# Minibinder variants against a Nitrososphaerota protein kinase

The target is a non-specific serine/threonine protein kinase from Nitrososphaerota.

Target sequence: MDSVIRIGAEAVVYRVSWIGLDLVCKHRVPKPYRIPELDKKIREQRTMHEVKIMLMLKKAYVPCPAVVLVNLVDAEIYMQYIEGVELRDWLSKANMESIVKIARELGRIVGRMHLSKIAHGDLTTSNIIIDREDRMYLIDFGLSIFTEDIEDIAVDIHLLDRSLQSTHYNIHKIFMENFLQGYAETAGKDFTDKIKRKIREIRMRGRYVEERRRCVS

Starting binder: MSNAEAVKLAEEYKEEFKKALRNKEFDDAVMYQTLFHKVSKDMTDEDLEKLLKDLIAVRDEVDEEAEKKLQ

The predicted pose of the binder on its target:
Amino acid sequence: MDSVIRIGAEAVVYRVSWIGLDLVCKHRVPKPYRIPELDKKIREQRTMHEVKIMLMLKKAYVPCPAVVLVNLVDAEIYMQYIEGVELRDWLSKANMESIVKIARELGRIVGRMHLSKIAHGDLTTSNIIIDREDRMYLIDFGLSIFTEDIEDIAVDIHLLDRSLQSTHYNIHKIFMENFLQGYAETAGKDFTDKIKRKIREIRMRGRYVEERRRCVS
Amino acid sequence: MSNAEAVKLAEEYKEEFKKALRNKEFDDAVMYQTLFHKVSKDMTDEDLEKLLKDLIAVRDEVDEEAEKKLQ
């Protein structure tokens, strides 16, 4: 029996039990505002891209759902179901010692991903699952890209900090400090320093834009 | 197609998938996963469950083989 987990702008994600296996299907639905031939091509290309990213991540030891089957024609990805809680919800119940450990481990994981020249594109606390054995998995690579642009890499980390600021403001600084320690363990100190500078630049640009909007209105 | 024919193709696609992963040929890897899915519809549930679990495990096998070659 299939049950819907998430309905997004481009895809529906639902739980599927198939031959005793507990799976997730991500189905990119047809879009009526596109020409049918173009729509099919876009959906296939995005599905192909997402699967390629997930296969690359597994080889790089970045925990993510295993891709089980692919139906490119219908833009369907069948993947491992990860039973657990979103990091966002987990943080609300965790003690400080656990938060520090999880933050550092996530830093190591994301560092490996960025060393593989992959940016997640939507790295938020709702796209990280912690299972019953406290293992972390990154999910939803629909916006992921292969990139050597340091800004794309830095945006991932900036997004994570923004998601923490939105829901867990009281711990975001401690979380990000420990995250960056773990990140440096895999990506190296020099690269981490470059990323920290780029994140600072992104923050300054954001504040400037918001202040200009308020001044005009 | 018959179950025997589908199982034979599925085994071939699994081996080609493993080879593609080993060689970092990810376009081919995705293609073989799609081909596996297509033939799975002609398999008995018993054979499909076994081969699908094997396909899920292929990633770990490839990583272990890479470590062995470094020795």

All structures here are predicted, and the binding outcomes are computed from them rather than measured.

## 1. D63->F

Binder D63, on helix 3, only grazes target K58. Phenylalanine here ranks worse than the start, which remains the running best. The variant cannot be placed reliably on the target, so the cause is unclear.

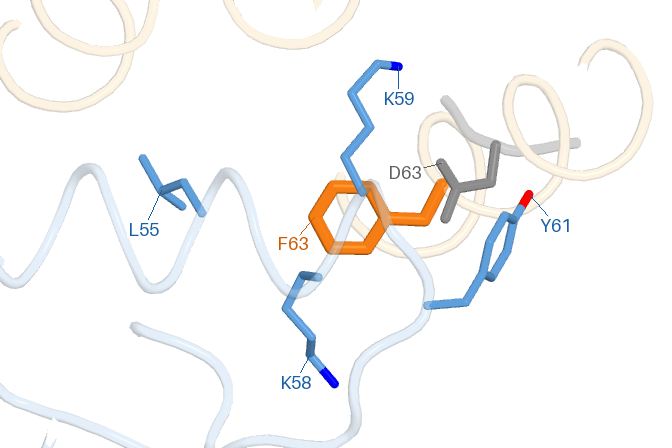
D63->F overlaid on the earlier pose near target K58 and Y61, with the old side chain gray, the new one orange and target residues blue. Throughout, dashed lines are the polar contacts of just the one model drawn; the text goes by what most predictions agree on, which may be fewer bonds.

## 2. F26->I

Binder F26, on helix 2, lies against the target's helical residues L55, M56 and K59. The mutation is predicted to be deleterious and is dropped. No dependable pose emerges; possibly a β-branched side chain cannot cover this surface as a flat ring does.

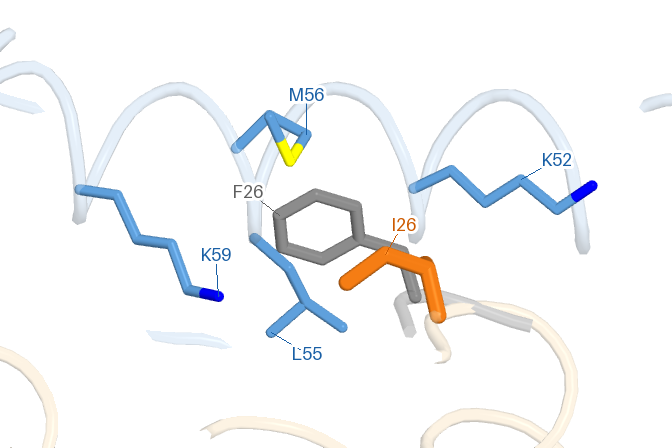
F26->I beside target K52, L55, M56 and K59.

## 3. Q33->L

On binder helix 2, Q33 hydrogen-bonds to the backbone of target V67 and touches target V70. Predicted affinity increases sharply, making this the running best. Leucine keeps the V70 contact, while binder R59 now bonds to the V67 backbone. A nonpolar side chain probably suits this valine-rich patch better than an amide, which is costly to bury.

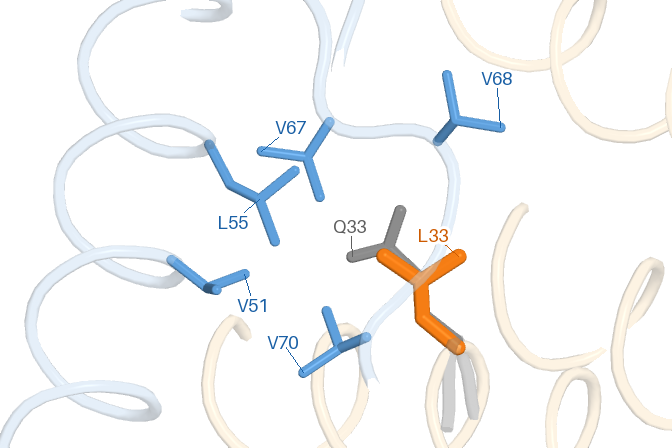
Q33->L among target L55, V67, V68 and V70.

## 4. S40->W

Binder S40, on helix 2, has no consistent target partner. Tryptophan is predicted to be neutral and is not kept. It reaches target W18 and L69, but binder H37 loses L69, so gains and losses may cancel.

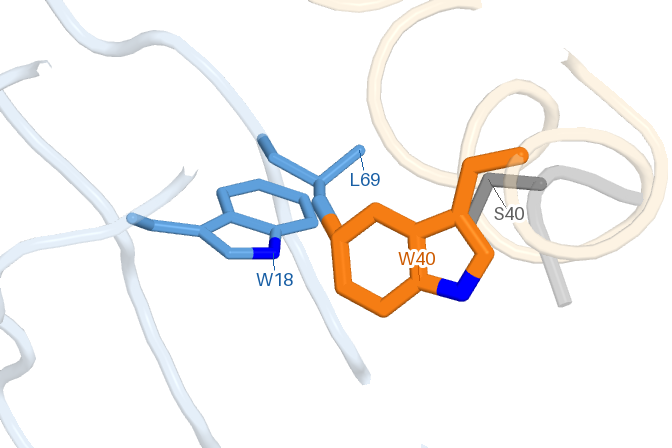
S40->W with target W18 and L69.

## 5. S40->N

The same unengaged binder serine becomes asparagine. This variant ranks far worse than the running best and is discarded. Without a reliable pose, contacts offer no explanation, though asparagine's low helix propensity may contribute.

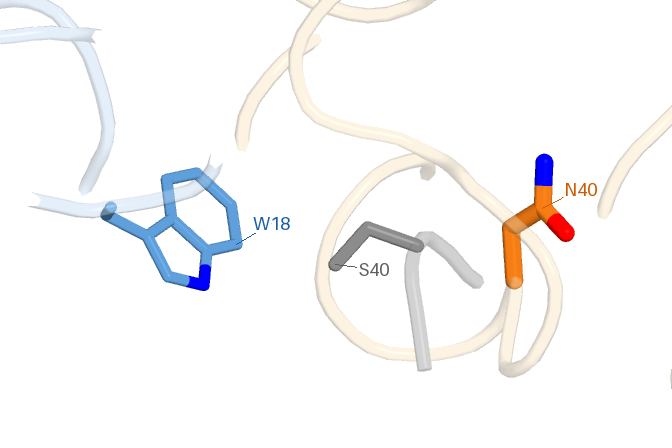
S40->N superimposed on the earlier pose near target W18.

## 6. D27->M

Binder D27, on helix 2, touches target M48 and forms a salt bridge with target K52. The ranking hardly moves, and aspartate stays. Methionine contacts both residues without pairing charges, suggesting that nonpolar contact can stand in for the bridge.

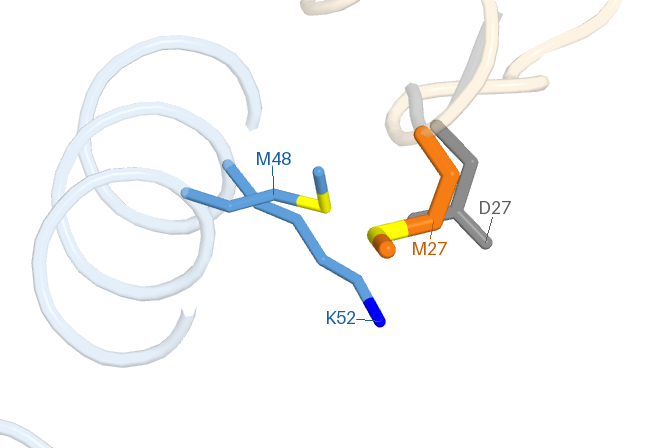
D27->M next to target M48 and K52.

## 7. E49->K/L52->A

On binder helix 3, E49 touches target I19, and L52 nestles among target W18, L21, V68 and L69. The pair is predicted to be tolerated but is not adopted. Lysine still meets I19, while alanine retains only W18. New contacts elsewhere, including binder A66 against target Y61, may offset the lost packing.

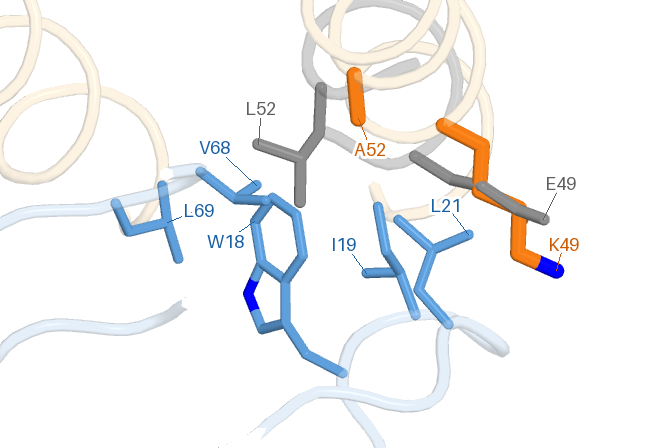
E49->K/L52->A with target W18, I19, L21, V68 and L69.

## 8. F26->L

Leucine replaces the binder ring that covers target L55, M56 and K59. The variant underperforms heavily in silico, so phenylalanine remains. Leucine touches only target K52, and binder L52 loses target V68. Together with the isoleucine result, this suggests that hydrophobicity without the ring's breadth is insufficient.

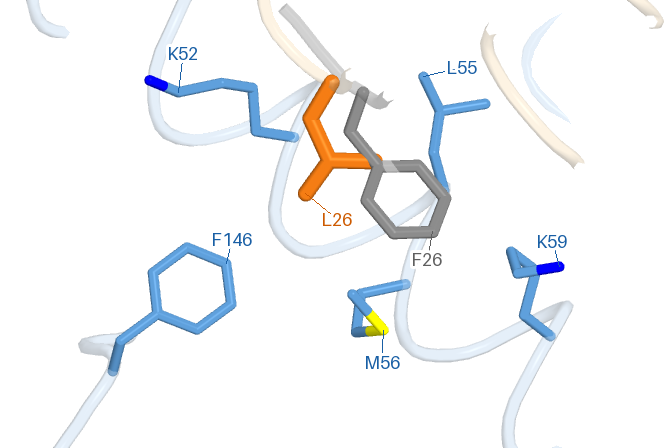
F26->L near target K52, L55, M56 and K59.

## 9. T34->I

In the running best, binder T34 on helix 2 rests against target L72. Isoleucine is predicted to be beneficial and is carried forward. It contacts target M48, V70 and L72, and neighbouring binder L33 gains target V67. Exchanging a hydroxyl for hydrocarbon likely extends the nonpolar patch.

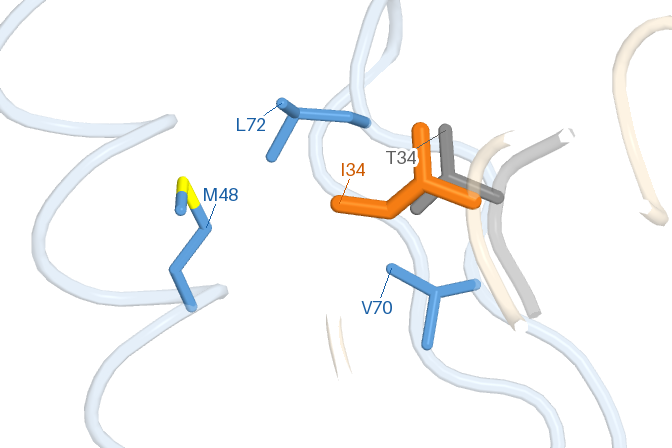
T34->I beside target M48, V70 and L72.

## 10. H37->N

Binder H37, on helix 2, lies along target strand residues L69, V70 and N71. Predicted affinity is essentially unchanged, and histidine is retained. Asparagine keeps these partners and adds a hydrogen bond to the V70 backbone. That bond may merely repay the cost of shedding water, and some packing on target L55 and K58 is lost elsewhere.

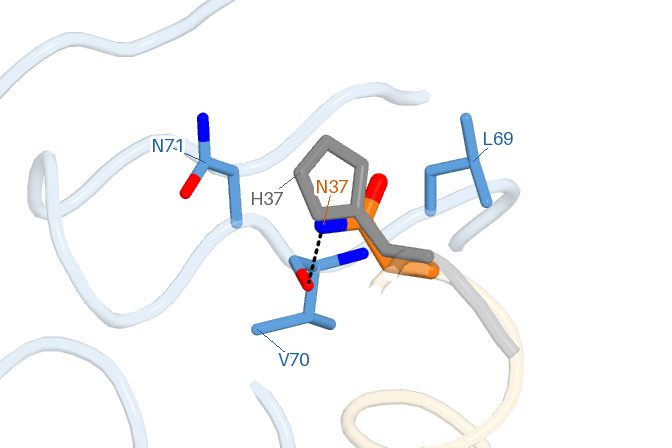
H37->N along target L69, V70 and N71.

## 11. R59->D/D63->F

Both binder residues meet target K58 from helix 3, R59 by packing and D63 through a salt bridge. The variant ranks far better and becomes the running best. D59 takes over the K58 bridge and touches target A66, while F63 spreads across target K58, Y61, V62 and P63.

D63->F alone ranks worse in the starting background, so the mutations plausibly cooperate: moving the acid removes a positive charge beside the lysine and frees position 63 to cover the target loop. R59->D is not tested alone, so credit goes to the pair.

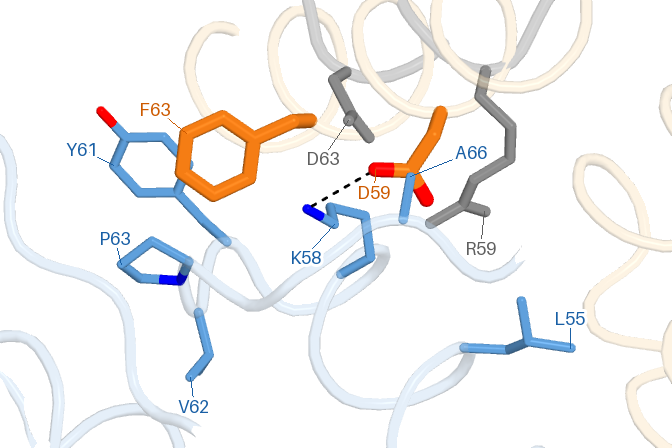
R59->D/D63->F with target K58, Y61, V62, P63 and A66.

## 12. A66->T

Binder A66, on helix 3, sits against target K59 and Y61. Threonine is predicted to be neutral and is left out. It meets the same residues, and its hydroxyl apparently adds nothing useful.

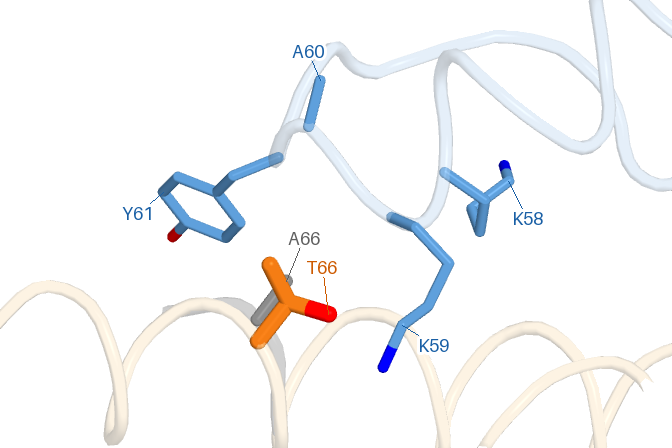
A66->T near target K59 and Y61.

## 13. F26->Y/F63->Q

Binder F26 covers target K52, L55, M56 and K59, while binder F63 covers target K58 and Y61 through P63. The variant ranks about level with the running best, which stands. Tyrosine preserves the contacts at 26, consistent with a preference for an aromatic ring. Glutamine gives up target V62 and P63 but hydrogen-bonds to K58, perhaps in compensation.

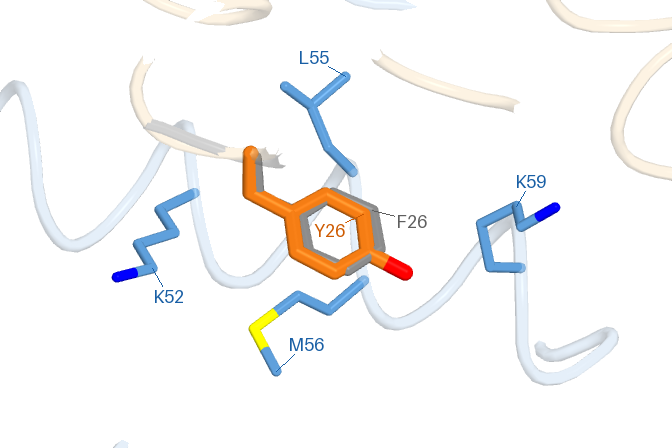
F26->Y against target K52, L55, M56 and K59.

## 14. L21->F

Binder L21, on helix 1, touches target L55, and its backbone hydrogen-bonds to target K59. Predicted affinity decreases steeply, and the mutation is rejected. The ring contacts target L55, K58 and K59, but the hydrogen bond disappears. Binder L33 also loses target V68 and its backbone bond with target V70, suggesting that the extra bulk shifts the binder.

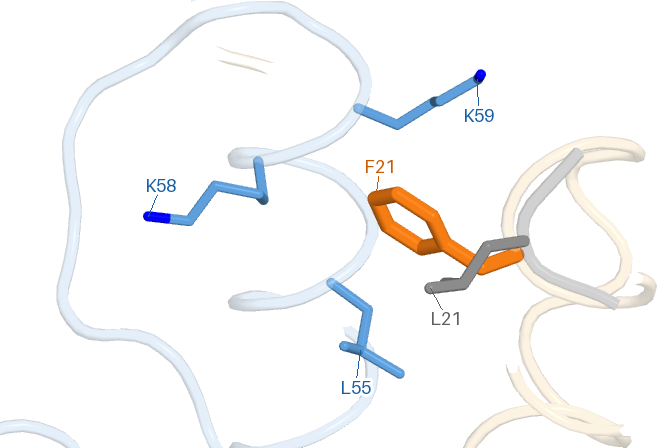
Binder L21->F beside target L55, K58 and K59.

## 15. I34->T

Binder I34, now touching target V70 and L72, reverts to threonine. The reversion is predicted to be tolerated, though the running best keeps isoleucine. Threonine holds both contacts. Isoleucine no longer reaches target M48 in this background, which may explain why its earlier advantage fades.

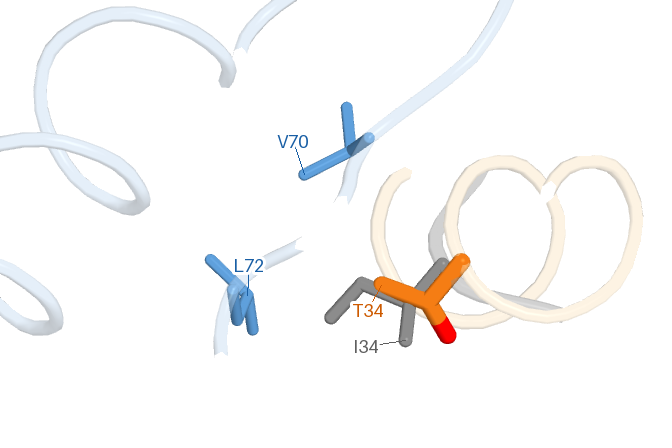
I34->T with target V70 and L72.

## 16. R22->L/F36->I

Binder R22, on helix 1, only brushes target K59, and binder F36, on helix 2, skims target V68 and L69. The pair performs comparably to the running best in silico and is not taken forward. Both replacements remain marginal contacts, probably too peripheral to matter much.

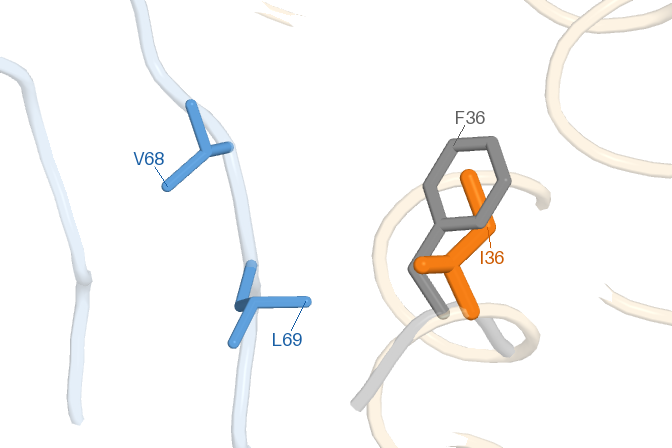
F36->I near target V68 and L69.

## 17. V30->W

Binder V30, on helix 2, tucks against target M48, V51 and K52. Tryptophan is predicted to be severely damaging, so valine stays. No trustworthy pose results; the indole is probably too large for the space between the binder and target helices.

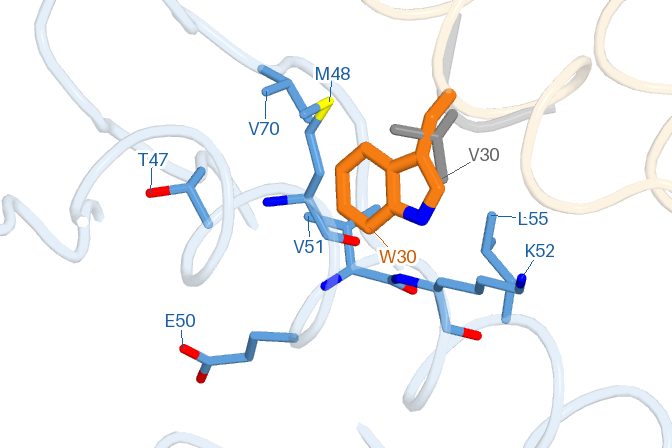
V30->W overlaid on the earlier pose among target M48, V51, K52 and L55.

## The final design and what the target favors

The overall best is variant 11, which carries Q33->L/T34->I/R59->D/D63->F. It ranks far better than the start, and its interface is predicted with confidence.

Final binder: MSNAEAVKLAEEYKEEFKKALRNKEFDDAVMYLILFHKVSKDMTDEDLEKLLKDLIAVDDEVFEEAEKKLQ

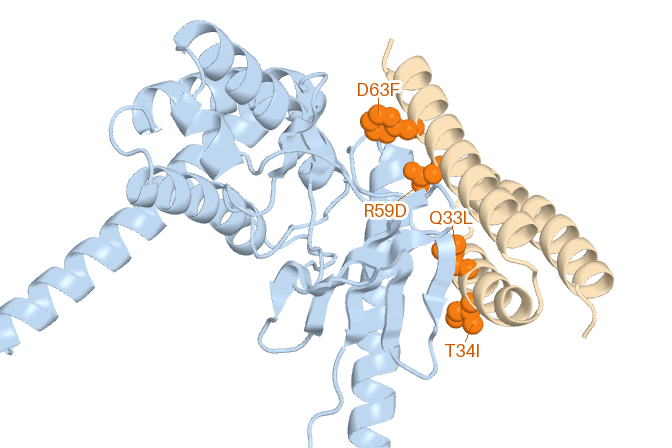
The final complex, with the target pale blue, the binder pale orange and side chains that differ from the start as orange spheres.

The predictions favor a closely fitted nonpolar centre. Binder L33 spans target L55, V67, V68 and V70, while an aromatic ring at binder 26 and a compact residue at 30 cover the target helix. Isoleucine at binder 34 helps in one background and is optional in another.

On binder helix 3, they favor an acid at 59 facing target K58, combined with a residue at 63 that reaches target Y61. Phenylalanine serves there, as does glutamine when tested alongside F26->Y.

Binder positions 22, 27, 36, 37, 49, 52 and 66 accept the substitutions tried. The predictions argue against branched aliphatic residues at binder 26, larger side chains at 21 or 30, asparagine at 40, and phenylalanine at 63 without an acid nearby to partner target K58.